# Point mutations in a minibinder against a carboxymuconolactone decarboxylase-like protein

A helical surface that mixes charged side chains with alanines and leucines poses a double problem for a binder, which must cover the nonpolar patches while leaving each charge with water or a polar partner. The site considered here is such a surface, and it lies mostly near the C-terminus of a carboxymuconolactone decarboxylase-like domain-containing protein from Actinomycetes.

Target sequence: MPHIDVGNDQPGIRSLFFYRPETAGPLSELAETLLRAPSSLERWERELIATHVSELNECRYCATTHAAFTSAQLPDGLDLTIIRADLGTAPISDKLKALLAIAAAVQQNGKEVTAELIDRARAVEATDLEIHDTVLIAAAFCMFNRYVDGLATTVPDDPDNYSTRAQALVRDGYLPVVELARAHQAARAL

The binder has 65 residues and meets the site through helix 2, helix 3 and the loop between them.

Starting design: SPPIRTPEDLEEQLEAVAGDPAGRDLLEIFRSQQRKRDHTSPEDVELFFRLMTIALRRLQARLRQ

Predicted structure:
Amino acid sequence: MPHIDVGNDQPGIRSLFFYRPETAGPLSELAETLLRAPSSLERWERELIATHVSELNECRYCATTHAAFTSAQLPDGLDLTIIRADLGTAPISDKLKALLAIAAAVQQNGKEVTAELIDRARAVEATDLEIHDTVLIAAAFCMFNRYVDGLATTVPDDPDNYSTRAQALVRDGYLPVVELARAHQAARAL
Amino acid sequence: SPPIRTPEDLEEQLEAVAGDPAGRDLLEIFRSQQRKRDHTSPEDVELFFRLMTIALRRLQARLRQ
Repeated sequence: MPHIDVGNDQPGIRSLFFYRPETAGPLSELAETLLRAPSSLERWERELIATHVSELNECRYCATTHAAFTSAQLPDGLDLTIIRADLGTAPISDKLKALLAIAAAVQQNGKEVTAELIDRARAVEATDLEIHDTVLIAAAFCMFNRYVDGLATTVPDDPDNYSTRAQALVRDGYLPVVELARAHQAARAL
Repeated sequence: SPPIRTPEDLEEQLEAVAGDPAGRDLLEIFRSQQRKRDHTSPEDVELFFRLMTIALRRLQARLRQ
């Protein structure tokens, strides 16, 4: 049961966006920018970073959601189940592995990002922008994970909830929920 | 109030109440979503339409008092 009366039946973070559209806008714009704007990191790579941080924070809603988003955007021939089973041996680039290690450090404490971790990422051709975005994605997902779990939002058990939302995300991105949240707020106020 | 079956029906009735501040706000929310409609899932478009219709009907009822 959520810790507050959210006044809607939406799952996870969508329930909080419906509850408070004023924050839904900025939060959705941040996610859209970090995870979907043009980048030398593919969208699935950025979603995997978000998934990994969410797993480490034990946020089941966010880990399941962003794993589905990752899976929906994976190149042919990659299997997310295999990748998540052991990141050290996963069939992903050495650069992505190094960036995942940086994200894991941020998850524990920003000060755990050591010069050695940075040097390892640079040795495998990570750019300053890729390192910057990795750190910011990791920090943002710590915030999202704590927000979603801190209010005990509903976590769907049906896999179809996550796969359906992933199809919508790939097509439409993170922003459409904002107008829906505004419509919900307007209906409640009247 | 006339039936609301299409987005065009909804917009016409929103325009009719846009003299009221709440009606003006509803019309802007509606038009913002319509500019993004091709980038919104059919399920969310349907939910949006239902929520906006509820809000419009509540405003219409309030304005008749």

All structures and effects described here are predicted, and none rests on a binding measurement. Each step makes one mutation in the baseline, meaning the best design so far, and is compared with it.

## Step 1: S32V

S32, on binder helix 2, forms a hydrogen bond with target E179. The binder is changed by S32V, and what follows is a predicted enhancement of binding. The variant becomes the baseline.

V32 packs against E179 in place of the hydrogen bond, and binder I54 gains contact with target A187. Covering the glutamate's methylene groups may be worth more than an exposed hydrogen bond, for which water competes.

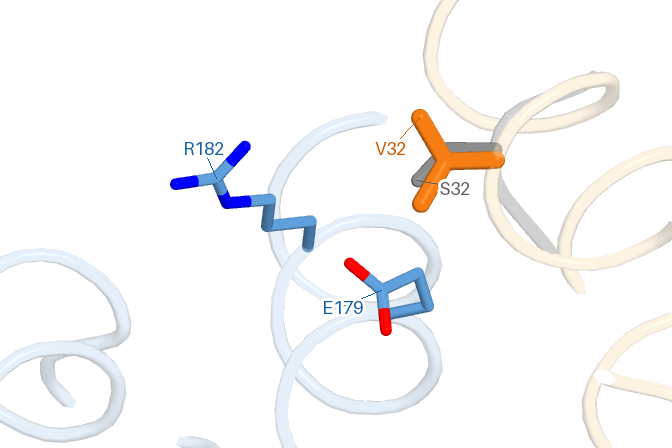
S32V beside target E179 and R182, with the old side chain in gray, the new one in orange and target residues in blue. Each close-up shows one of several predicted models, with close polar atoms joined by dashes; some don't hold up in repeat predictions, and the text doesn't count them.

## Step 2: R62M

R62M replaces an arginine near the end of binder helix 3 that only grazes target A189 and L190. The variant's modelled binding underperforms the baseline, and R62 stays.

M62 rests against L190, but binder I54 loses its contact with target A187. The new nonpolar contact apparently does not make up for that loss or for removing the arginine.

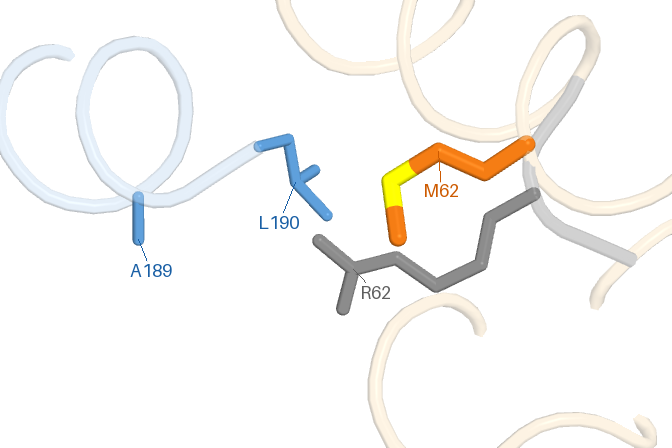
R62M with target A189 and L190.

## Step 3: K36M

K36, on binder helix 2, forms a salt bridge with target E179. Variant K36M behaves in the calculations as a severely compromised binder and is discarded.

The variant cannot be placed reliably on the target. Methionine keeps much of lysine's length but has no charge, which suggests that the pairing with E179 helps hold the complex together.

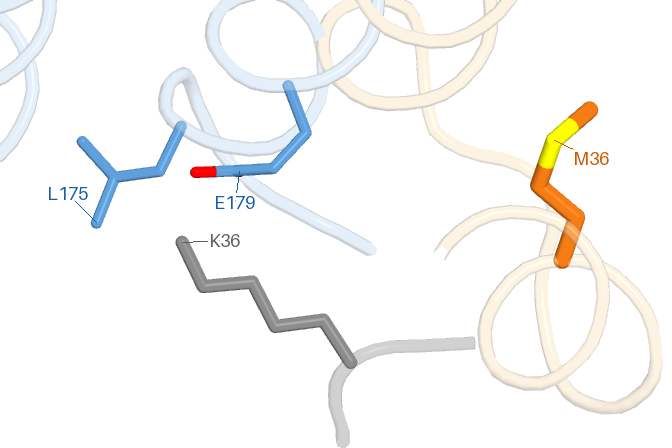
K36M laid onto the baseline pose, with target L175 and E179.

## Step 4: I29Q

I29Q puts an amide on binder helix 2, where isoleucine lies against target R182. The calculations indicate that the mutation disfavors complex formation, so it is not kept.

Q29 hydrogen-bonds to the backbone of R182 and touches both R182 and A183, while binder T40 gains a backbone hydrogen bond with target D172. However, binder V32 and Q33 lose their packing against target E179, and T40 comes away from target P176. The added polar contacts seem to be worth less than the packing they displace.

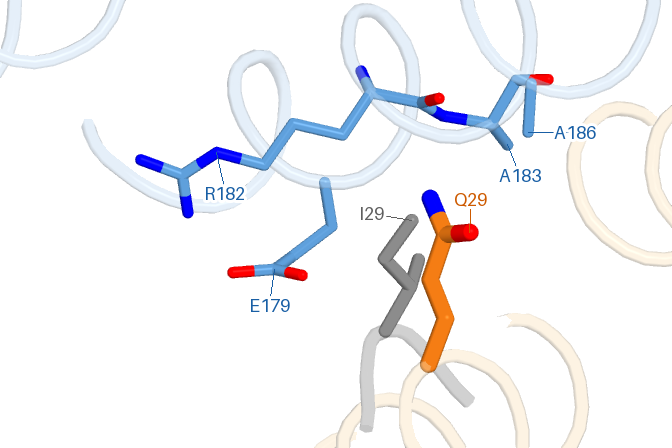
I29Q with target E179, R182, A183 and A186.

## Step 5: D44V

D44, early in binder helix 3, forms salt bridges with target R14 and R165 and touches L180. Applied to this binder, D44V is predicted to be highly detrimental to binding, and the baseline stands.

No dependable bound arrangement emerges. Valine could in principle meet L180, but it cannot pair with an arginine, so the lost charge is the likely cause.

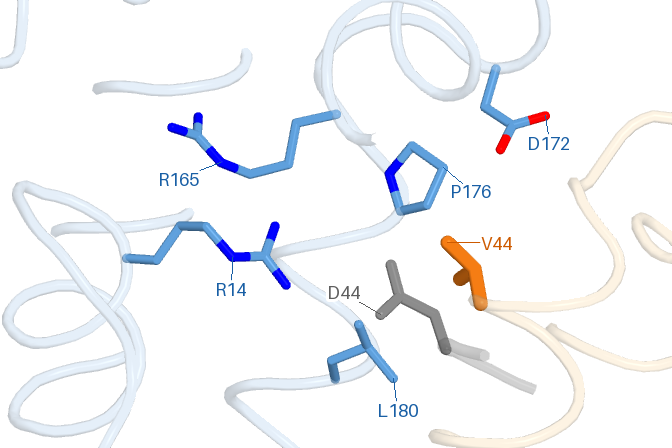
D44V with target R14, R165, D172, P176 and L180.

## Step 6: A55S

A55, on binder helix 3, sits against target A186 and A187. The binder is changed by A55S, and a large impairment of predicted binding follows. Alanine is retained.

The modelled complex is too uncertain to assign new contacts. Serine adds little volume, but its hydroxyl may be costly to strip of water beside the target's methyl groups.

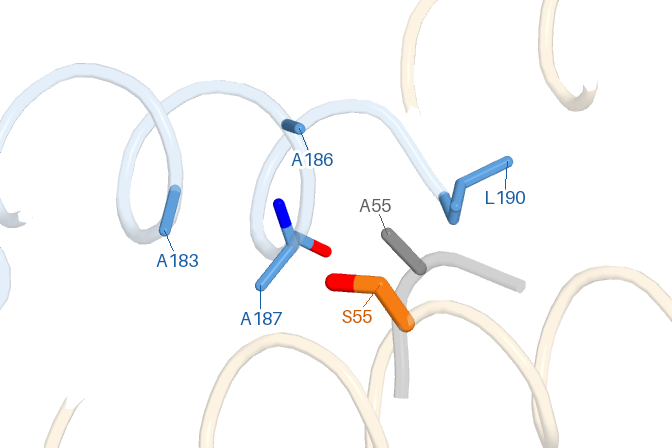
A55S with target A183, A186, A187 and L190.

## Step 7: A55M

A55M places a long nonpolar side chain at the same binder position, where alanine meets target A186 and A187. This variant's computed binding falls far below the baseline, and it is dropped.

Again the binder finds no well-defined position. Methionine probably needs more room than the closely spaced helices allow. Together with A55S, this suggests that the position needs a residue that is both small and nonpolar.

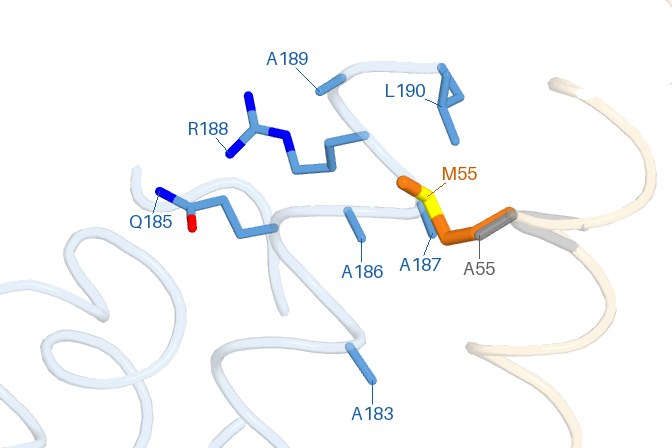
A55M laid onto the baseline pose, with target A183 and Q185 through L190.

## Step 8: Q33Y

Q33, on binder helix 2, packs against target E179. Variant Q33Y behaves in the predictions as a greatly improved binder and becomes the baseline, with V32 retained.

Y33 keeps the E179 contact and also reaches target P176. Nearby, binder I29 gains contact with E179 and binder K36 with target L175 and P176, although binder T40 leaves P176. Aromatic rings often pack well against proline, and this one may also seat helix 2 more closely along the target.

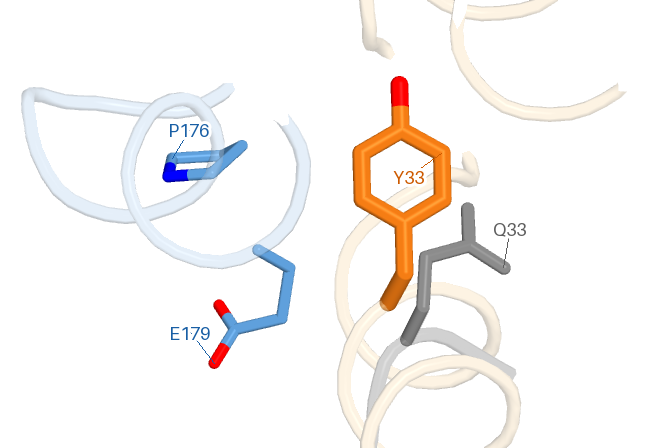
Q33Y with target P176 and E179.

## Step 9: L47P

L47P replaces a leucine in binder helix 3 that contacts target F18 and L180. The calculations indicate that it strongly disfavors complex formation, and leucine stays.

P47 no longer reaches F18 and only brushes L180. Binder D44 also loses its salt bridge with target R14 and its contact with L180. Proline lacks the amide hydrogen that a helix uses, so it probably distorts this turn as well as removing hydrophobic bulk.

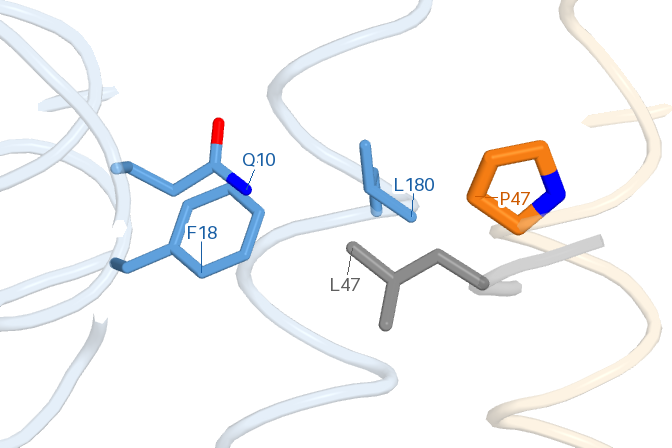
L47P with target Q10, F18 and L180.

## Step 10: R58V

R58, on binder helix 3, hydrogen-bonds to the backbone of target A187 and lies against L190. R58V is predicted to be very detrimental to binding and is not carried forward.

The variant has no trustworthy bound geometry. Valine is short and cannot donate a side-chain hydrogen bond, so it likely releases an anchor at the end of the target helix.

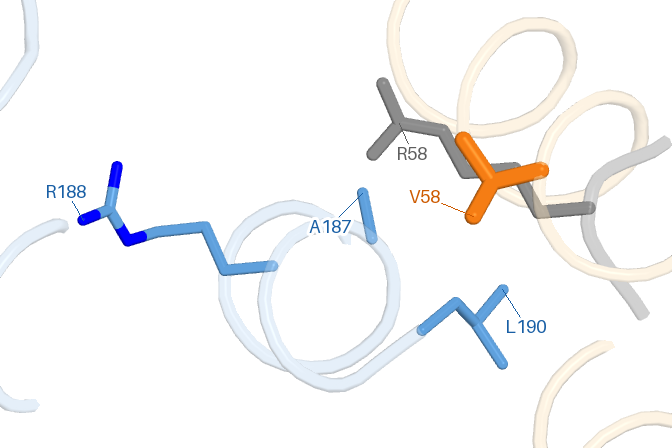
R58V with target A187, R188 and L190.

## Step 11: R62S

In the current baseline, binder R62 packs against target L190. The binder is changed by R62S, and the computed consequence is impaired binding. The baseline is unchanged.

S62 makes no persistent contact with the target, and a new salt bridge between binder D38 and target R171 does not compensate. Since methionine also fell short here despite touching L190, arginine may contribute through its charge as well as its reach, though the contacts do not show how.

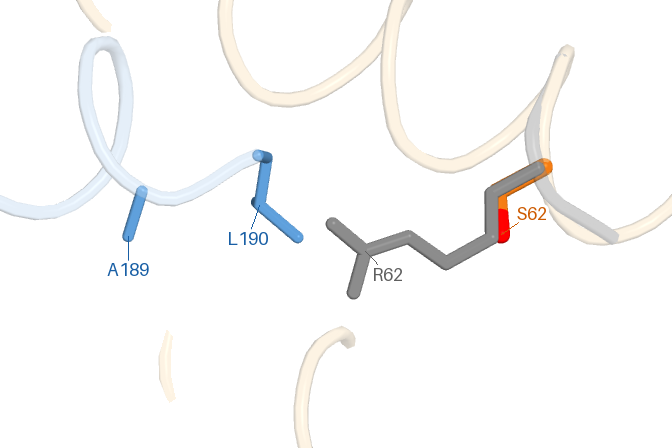
R62S with target A189 and L190.

## Step 12: I29M

I29M removes the branching from a binder side chain that now touches target E179 and R182. The variant's predicted binding underperforms the baseline by a wide margin, so I29 remains.

M29 contacts R182 and A183 but not E179. Binder V32, Y33 and K36 lose contact with target E179, P176 and L175, respectively, while binder S41 gains a backbone hydrogen bond with target D172. Glutamine caused a similar shift toward A183, which suggests that compact, branched isoleucine keeps helix 2 aligned better than a longer side chain does.

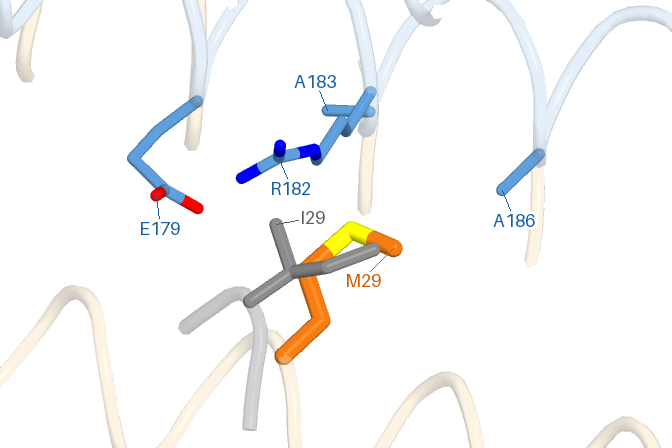
I29M with target E179, R182, A183 and A186.

## Step 13: L51N

L51, midway along binder helix 3, rests on target A183 and H184. Variant L51N behaves as an improved binder in the calculations and joins V32 and Y33 in the baseline.

N51 keeps both contacts and adds target A187, which binder A55 no longer touches. No hydrogen bond from N51 to the target appears, so the contacts do not clearly explain the gain. A smaller side chain may simply fit this surface better.

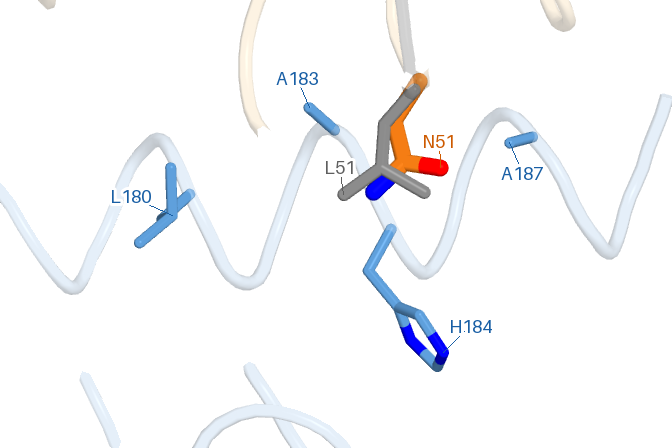
L51N with target L180, A183, H184 and A187.

## Step 14: H39F

H39F alters the binder loop, where histidine makes only marginal contact with target D172. The calculations indicate that the mutation disfavors complex formation, and it is set aside.

F39 forms a backbone hydrogen bond with target R171, which does not account for the decline. One possibility is that a nonpolar ring is poorly suited to this charged edge of the site.

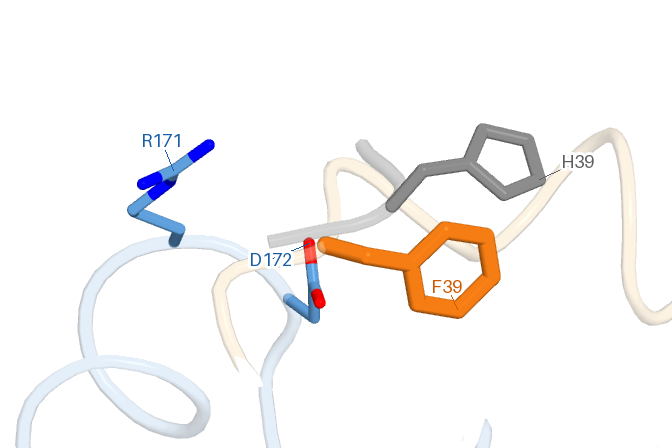
H39F with target R171 and D172.

## Step 15: D44F

Binder D44 now pairs with target R14 and packs against L180. Applied to this baseline, D44F is predicted to be strongly detrimental to binding, and aspartate is kept.

As with valine, no reliable complex is obtained. Neither a small nor a large hydrophobic residue substitutes for D44, which supports the inference that its carboxylate is the important feature.

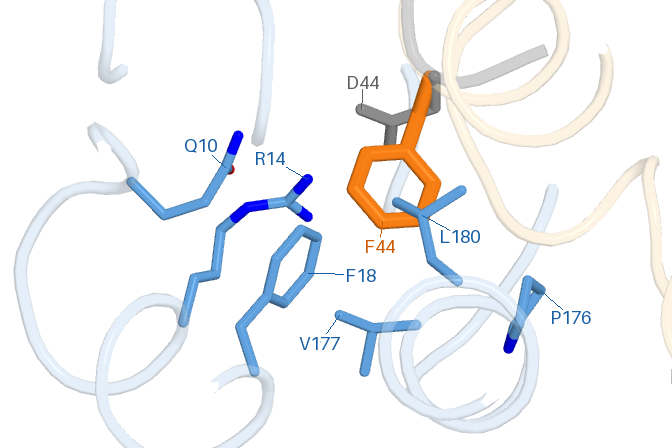
D44F laid onto the baseline pose, with target Q10, R14, F18, P176, V177 and L180.

## The design with S32V, Q33Y and L51N

The best design overall carries S32V, Q33Y and L51N. Its predicted binding is far better than that of the starting design, and its interface is modelled with confidence.

Final design: SPPIRTPEDLEEQLEAVAGDPAGRDLLEIFRVYQRKRDHTSPEDVELFFRNMTIALRRLQARLRQ

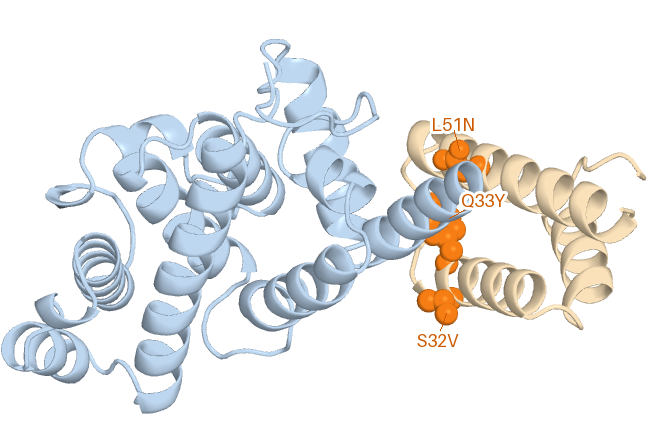
The whole final complex, with the target in pale blue, the binder in pale orange and the side chains that differ from the start as orange spheres.

## What the target wants from a binder

The predictions favor close packing along the target's C-terminal helix, secured by charged anchors. These are a cation at binder position 36 for target E179, a carboxylate at 44 for target R14, and a long hydrogen-bond donor at 58 for the backbone of target A187.

On binder helix 2, they favor branched I29 and V32 around target E179, with aromatic Y33 extending to target P176. On helix 3, they favor leucine at 47 against target F18 and L180, asparagine over leucine at 51, alanine at 55 opposite target A186, and arginine at 62. Binder L26, F48, M52 and I54 add nonpolar packing, although no mutation tests them.

The changes predicted to cost the most are nonpolar replacements of the anchors, proline at 47, a hydroxyl or extra bulk at 55, and methionine at 29. An added hydrogen bond or salt bridge does not by itself improve predicted binding, particularly when packing is lost elsewhere in the interface.